# Nanobody substitutions against a hemerythrin-like protein

The target is the hemerythrin-like domain-containing protein of Azospirillum thermophilum.

Target sequence: MDDKCGVSELDGEHRELLTLHNDLVHALLGRASLDLERAFLDTVHHSAALHFRTEGRLIRRTAYARAGEHLADHRRFLAGVLRLRAQATDGPSLCDAALMLRCWLVEHFQEDRDLLDWLRRQARDCL

Starting nanobody, numbered sequentially: QVQLVESGGGLVQAGGSLRLSCAASGYTDNIAILGWFRQAPGKEREGVAAMLVRLDIPLYADSVKGRFTISRDKGKNTVYLQMDSLKPEDTATYYCAALQEVGPLIYEDHWGQGTQVTVSS

Structure prediction before any mutation:
């Protein structure tokens, strides 16, 4: 483990979010009830919020140059999940929610590559 | 093939408790979701609680949150539903269900026979 600046912690949380997303997609395809699918979205919101708190802590500690932009993306993601949860009233709308969530996760992970590279550079300078 | 066997249903007074069990046996590899659904006569089937097996995360429908607790015995492939503070509207047939990944993006639903829960006033 080389988690002096939080890289391993973030990588673990990314794997958990991906697993959660994959299971959400399979739940929708497996015809889980709408109430459980909404609970799934609540779990995604909660897990993403915890992950973003980890990122926020590391962003502030290292004075990440793109902090403002990155934190704004976090707020948009979380608001988006709540909106999808509110709009998911049937199978088709829930399928749309899963597709949008996938696009947002991919976009977020792409932006996190810059943050992870930043943190790795800080790790060479960490105590 | 996965086999699901439910037990623990019965008749109980409002405010009482029941504990349902569901044992999964046979070819149980790659079960992604294992949980409980219910259906009352004349109503649509609804999900009650489920375990995201790969992450060990419980999910609950809003109508049972705070009253029902799902748990899992990893060593026995058994999932439990502890039902507390039961209400007459909880009366239904309760089904154990599993979603199994049997190939890349190929999933099978498995259902138990159901167990009756009746909550009297």
């Amino acid at each position: 483990m080389d988690d002096k600046c939080g890289v391993s912690e973030l990588d673990g949380e990314h794997r958990e979010l991906l697993t959660l997303h994959n299971d959400l997609v399979h739940a929708l395809l497996g015809r889980a009830s709408l109430d459980l699918e909404r609970a799934f979205l609540d779990t995604v919101h909660h897990s993403a919020a915890l992950h973003f708190r980890t990122e926020g802590r590391l962003i502030r500690r290292t004075a990440y140059a793109r902090a403002g932009e990155h934190l704004a993306d976090h707020r948009r993601f979380l608001a988006g999940v709540l909106r999808l949860r509110a709009q998911a009233t049937d199978g088709p709308s829930l399928c749309d929610a899963a597709l949008m969530l996938r696009c947002w996760l991919v976009e977020h992970f792409q932006e996190d590559r810059d943050l992870l590279d930043w943190l790795r550079r800080q790790a060479r300078d960490c105590l | 093939q996965v086999q699901l066997v439910e037990s623990g249903g019965g008749l109980v007074q409002a405010g009482g408790s029941l504990r349902l069990s569901c044992a999964a046996s046979g070819y149980t590899d790659n079960i992604a979701i294992l949980g409980w659904f219910r259906q009352a006569p004349g109503k649509e089937r609804e999900g009650v609680a489920a375990m995201l097996v790969r992450l060990d995360i419980p999910l609950y429908a809003d109508s049972v949150k705070g009253r029902f607790t799902i748990s899992r015995d990893k060593g026995k492939n058994t999932v439990y539903l502890q039902m507390d503070s039961l209400k007459p509207e909880d009366t239904a047939t309760y089904y154990c269900a599993a979603l199994q990944e049997v190939g890349p993006l190929i999933y099978e639903d498995h259902w138990g026979q159901g167990t009756q829960v009746t909550v009297s006033s």

All structures and binding outcomes here are computed, not measured.

## CDR side chains facing target H26, R31 and F40

What does I33Y in CDR1 do to the starting design, the first reference?

Prediction: The mutant is a much poorer predicted binder. I33 only grazes target D23, A27 and F40, and with tyrosine the complex cannot be modelled reliably, so contacts offer no explanation.

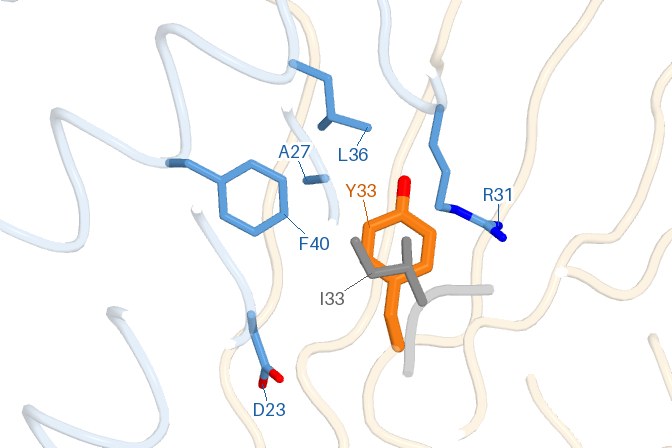
I33Y near target D23, A27 and F40, with the old side chain gray, the new one orange and target residues blue. These views use one predicted model apiece and draw its polar contacts as dashes; the text goes by what most predictions agree on, which may be fewer bonds.

How does L52M in CDR2 fare?

Prediction: It is expected to hurt. L52 rests against target F40, whereas the mutant has no dependable placement. Branched leucine may fit that ring better than flexible methionine.

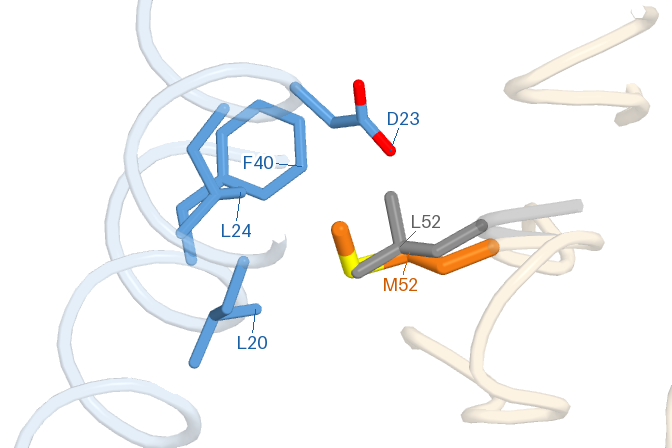
L52M beside target L20, D23, L24 and F40.

What about D109F in CDR3?

Prediction: This is expected to hurt badly. D109 forms a salt bridge with R31 in the target's loop, which phenylalanine cannot make. That loss may matter, although the mutant's binding mode is uncertain.

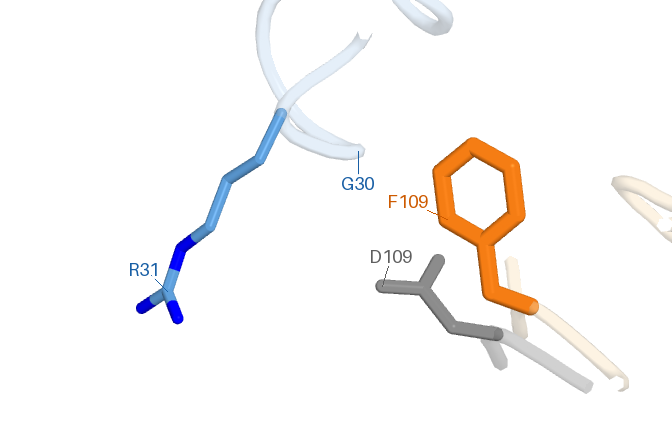
D109F with target G30 and R31.

What happens with L99F, also in CDR3?

Prediction: The mutant is a much better predicted binder and becomes the reference. L99 lies against target H26, while F99 meets target R31, whose flat, charged group may favor an aromatic partner. Elsewhere, binder L52 and L59 leave target F40 for L24 and T43 respectively, and binder S63 gains a backbone hydrogen bond with target D35.

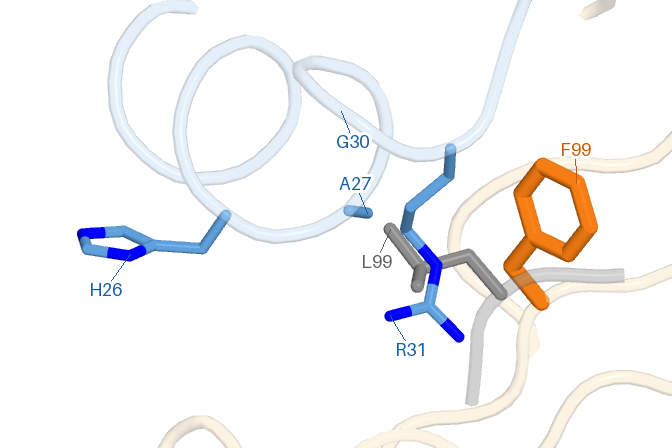
L99F among target H26, A27, G30 and R31.

## CDR2 and CDR3 along the target's helices and loop

How does L59I/F99N compare with this reference?

Prediction: It is a much poorer predicted binder. In CDR2, position 59 trades target L24, A39 and T43 for L36 and F40. The small, polar N99 scarcely reaches target R31, and binder D62 and S63 lose their backbone hydrogen bonds with target D35. Either substitution could be responsible.

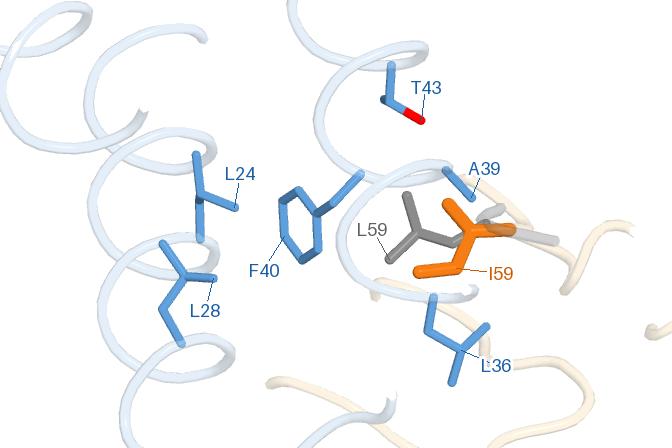
L59I with target L24, L36, A39, F40 and T43.

What is the effect of L55D/P58K in CDR2?

Prediction: The pair is expected to hurt greatly. L55 touches target E16, T19 and L20, while P58 has no steady partner. No reliable complex emerges, but aspartate might repel target E16, and removing proline might loosen the binder's backbone.

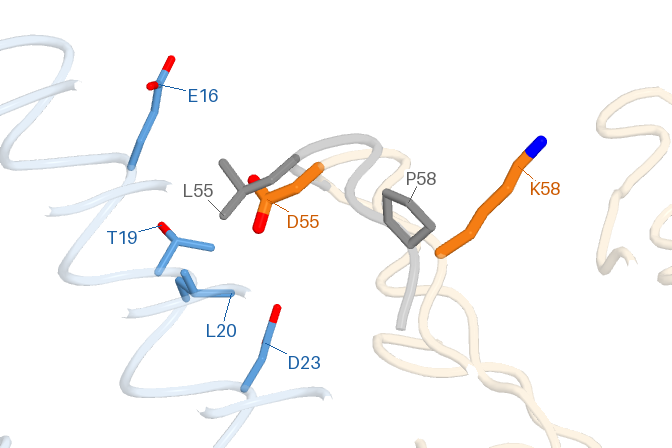
L55D/P58K with target E16, T19, L20 and D23.

And F99Q/D109W in CDR3?

Prediction: This gives a much poorer predicted binder. The nanobody shifts, with Q99 hydrogen-bonding to the backbone of target H26, and W109 to that of target G30 while touching A32. These contacts apparently cannot replace the aromatic packing and salt bridge that the old pair makes with target R31.

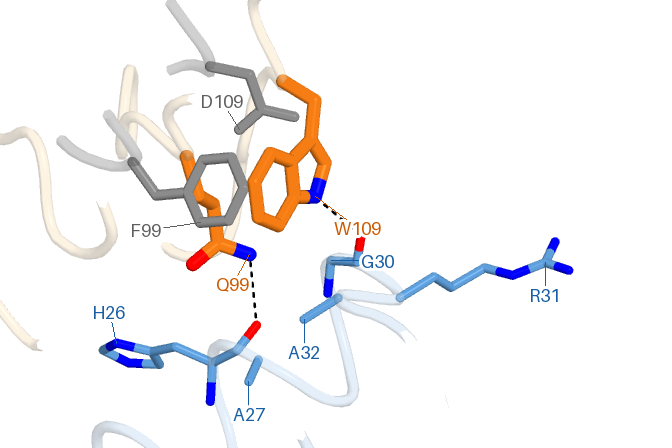
F99Q/D109W near target H26, G30, R31 and A32.

Where does R54Y in CDR2 lead?

Prediction: It is expected to hurt. R54 forms a salt bridge with target D23, which the neutral tyrosine only brushes, so the lost charge pairing is a plausible cause. Binder L52 and L59 also move back onto target F40.

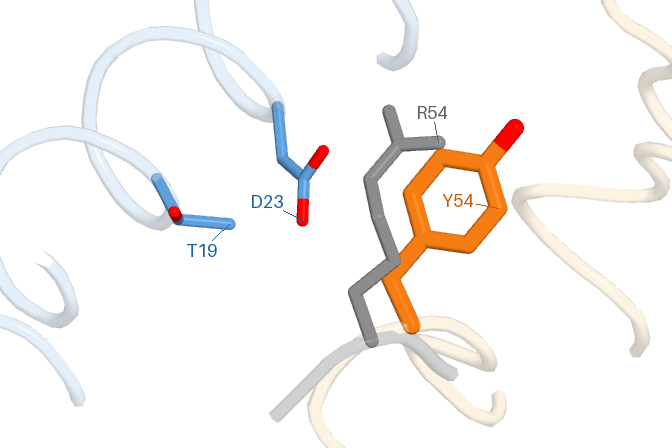
R54Y beside target T19 and D23.

How does L59W change things?

Prediction: The mutant is a poorer predicted binder. Tryptophan gives up target L24, keeps A39 and T43, hydrogen-bonds to T43 and reaches D42 and H46. However, the nanobody moves, and its framework residues F37 and G47 lose target A32 and S33. The bulky ring seems to gain local contacts at the expense of the overall fit.

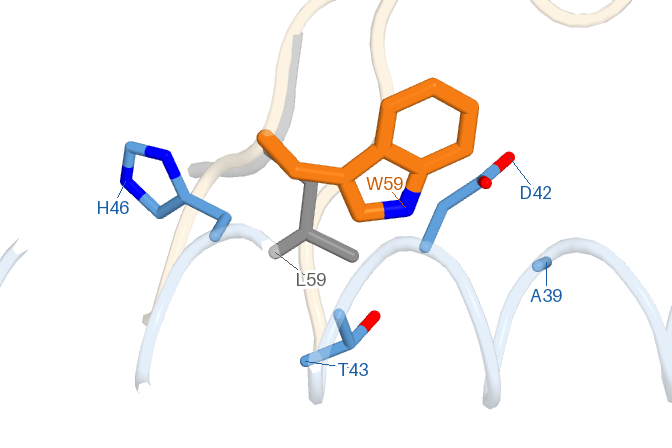
L59W with target A39, D42, T43 and H46, the old binder laid onto the new pose.

## Around target D23, H26 and F40

What does I33Y do when the reference carries F99?

Prediction: Here it is expected to help, and it is carried forward. I33 touches target A27, whereas Y33 lies against target D23, H26 and F40 and hydrogen-bonds to H26 and the A27 backbone. A ring with a hydroxyl plausibly suits this partly polar patch. Binder G47 also gains a backbone hydrogen bond with target A32, and binder A50 meets target L36. Only L99F separates the two I33Y mutants, so the tyrosine's effect depends on that background.

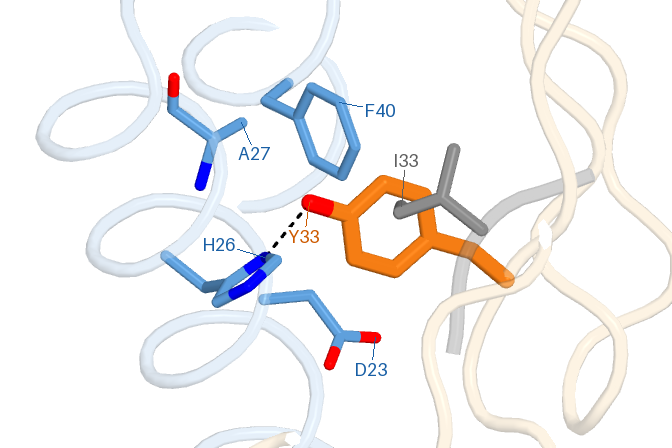
I33Y among target D23, H26, A27 and F40.

What follows from A50G/Y107T, in CDR2 and CDR3?

Prediction: A much poorer predicted binder results. Glycine loses alanine's contact with target L36. Threonine still touches target H26 and hydrogen-bonds to R31, but lacks tyrosine's hydrogen bonds to the side chain and backbone of target D23. The pose shifts and binder Y33 lets go of target H26, suggesting that the disturbance spreads beyond the substituted sites.

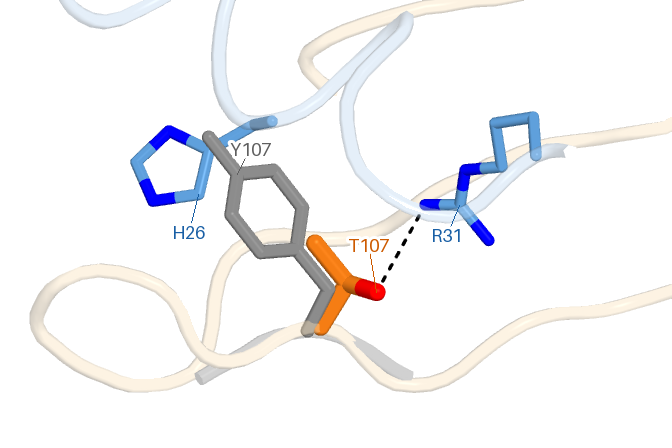
Y107T with target H26 and R31, the old binder laid onto the new pose.

How about I57K/Y107R?

Prediction: These substitutions are expected to hurt considerably. In the reference, I57 in CDR2 contacts target T43, and Y107 engages target D23 and H26. Long, charged side chains may fit these sites poorly, but the mutant's placement is too uncertain to tell.

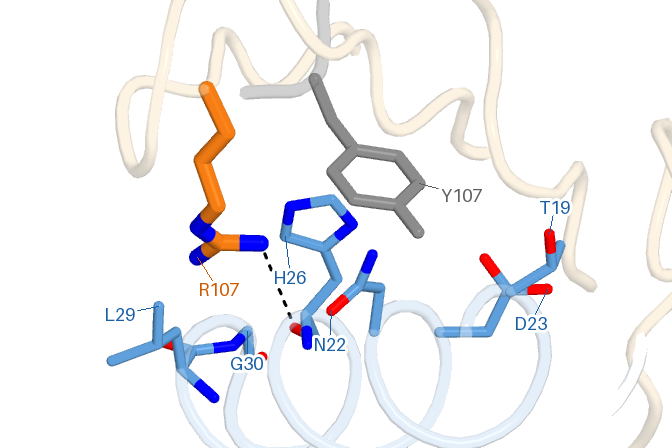
Y107R near target N22, D23 and H26.

What does L52F/L59F do?

Prediction: It makes a much poorer predicted binder. Both leucines touch target F40, and L59 also meets target A39. Two larger rings might crowd this hydrophobic patch, though no trustworthy structure confirms that.

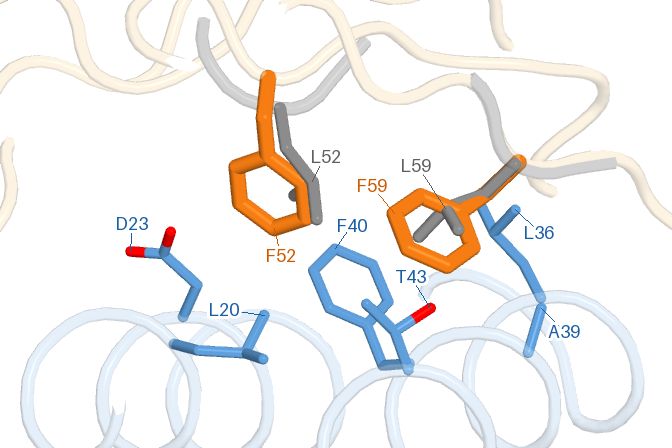
L52F/L59F with target L20, A39 and F40, the mutant laid onto the reference pose.

## CDR2 and CDR3 along the helix from target E16 to H26

What comes of L55N/I57V in CDR2?

Prediction: The mutant is a better predicted binder and becomes the reference. N55 gives up leucine's contacts with target E16 and L20, and the shorter V57 only skims target T43. Binder Y33 loses its hydrogen bond to target A27, and binder E101 approaches the like-charged target D23. These contacts do not explain the gain, and neither substitution can be credited alone.

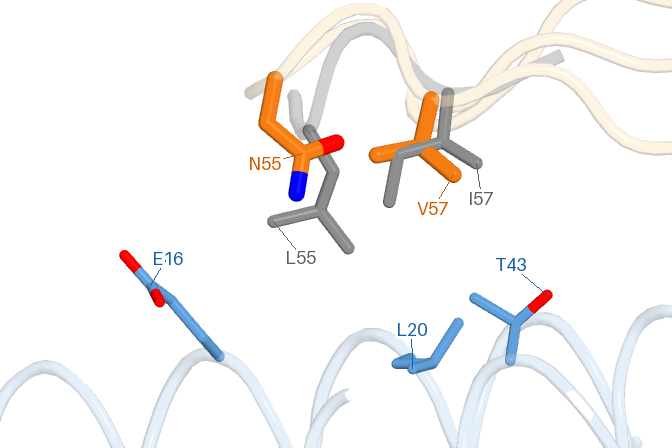
L55N/I57V with target E16, L20 and T43.

How does R54F/L105F compare?

Prediction: It is expected to hurt substantially. F54 keeps arginine's contact with target E16 and adds T19. In CDR3, F105 keeps target N22 but exchanges V25 for target R102. Losing a positive charge beside an acidic stretch may contribute, as may losing leucine's fit against V25.

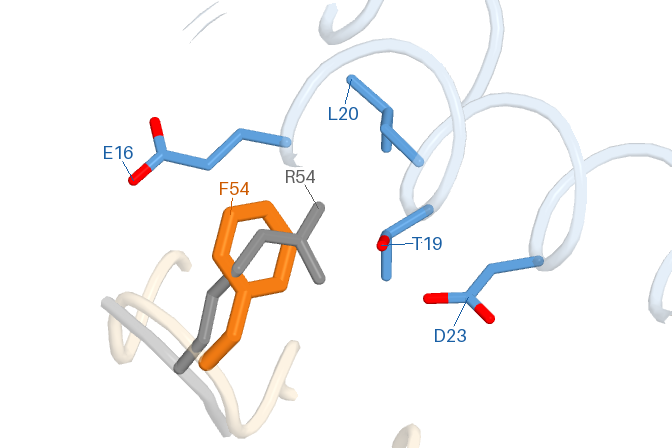
R54F beside target E16, T19, L20 and D23.

And R54Y/L59Q?

Prediction: This mutant is a much poorer predicted binder. In the reference, R54 touches target E16, and L59 covers target A39 and F40. The mutant has no clear binding mode, but polar glutamine may suit that nonpolar pair poorly, and R54Y alone is already unfavorable in an earlier reference.

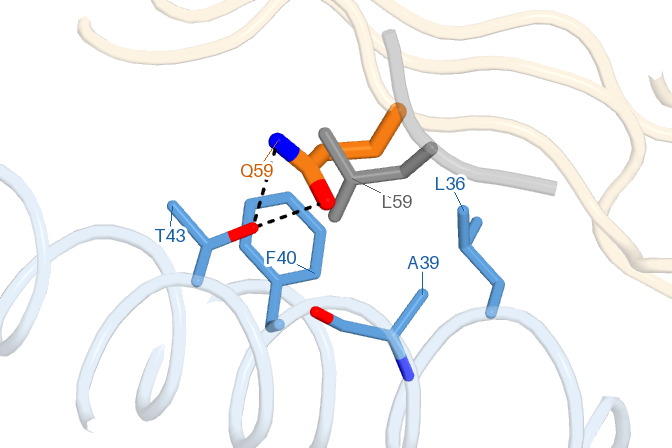
L59Q near target L36, A39, F40 and T43.

What does Y107R do by itself?

Prediction: It is expected to hurt severely, even without I57K. Y107 hydrogen-bonds to target D23 and leans on target H26. Arginine could in principle pair with D23, yet no convincing complex appears, suggesting that the site favors tyrosine's ring and hydroxyl over an opposite charge.

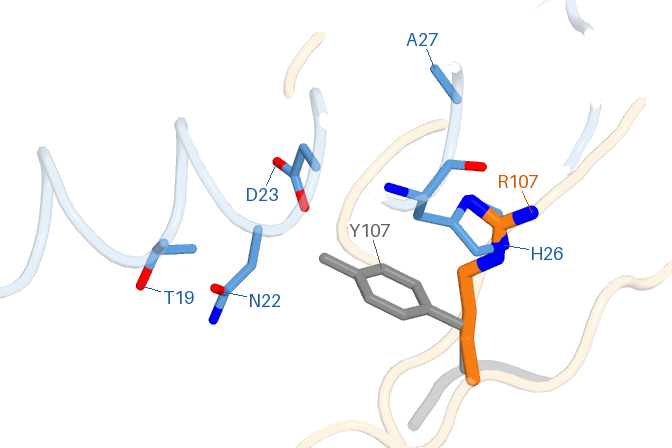
Y107R with target N22, D23 and H26, the mutant laid onto the reference pose.

## The interface as a whole

The best design carries I33Y/L55N/I57V/L99F. It is a much better predicted binder than the start, and its interface is modelled with confidence.

Final sequence: QVQLVESGGGLVQAGGSLRLSCAASGYTDNIAYLGWFRQAPGKEREGVAAMLVRNDVPLYADSVKGRFTISRDKGKNTVYLQMDSLKPEDTATYYCAAFQEVGPLIYEDHWGQGTQVTVSS

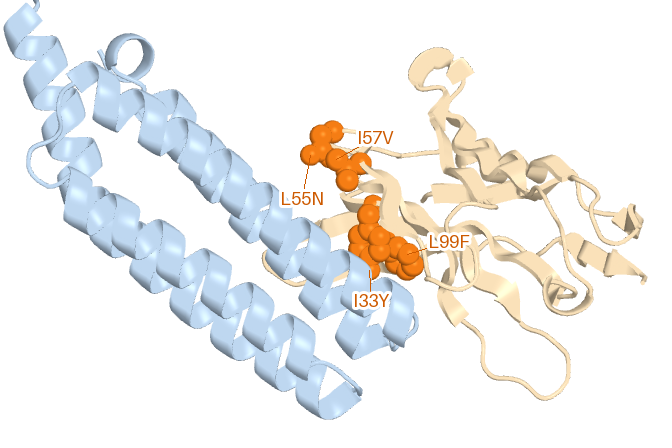
The final complex, with the target pale blue, the binder pale orange and side chains that differ from the start as orange spheres.

The predictions favor aromatic binder residues around target H26: phenylalanine at 99, tyrosine at 33 once F99 is present, and tyrosine at 107, which also hydrogen-bonds to target D23. Binder D109 is worth keeping as a polar partner, pairing with target R31 in earlier designs and with H26 in the final one.

At the target's hydrophobic L36, A39 and F40, they favor the binder's modest aliphatic side chains A50, L52 and L59. Arginine is preferred at binder position 54, and N55 with V57 is favored as a pair. The framework contributes too, with binder F37, E44 and G47 holding the target's R31 to S33 loop, and binder D62 meeting target D35.

The predictions argue against bulky rings at binder positions 52, 59 and 109, aromatics at 54, polar amides at 99, and threonine or arginine at 107, although several of these appear only in double mutants. They also caution against new local contacts that displace the rest of the nanobody.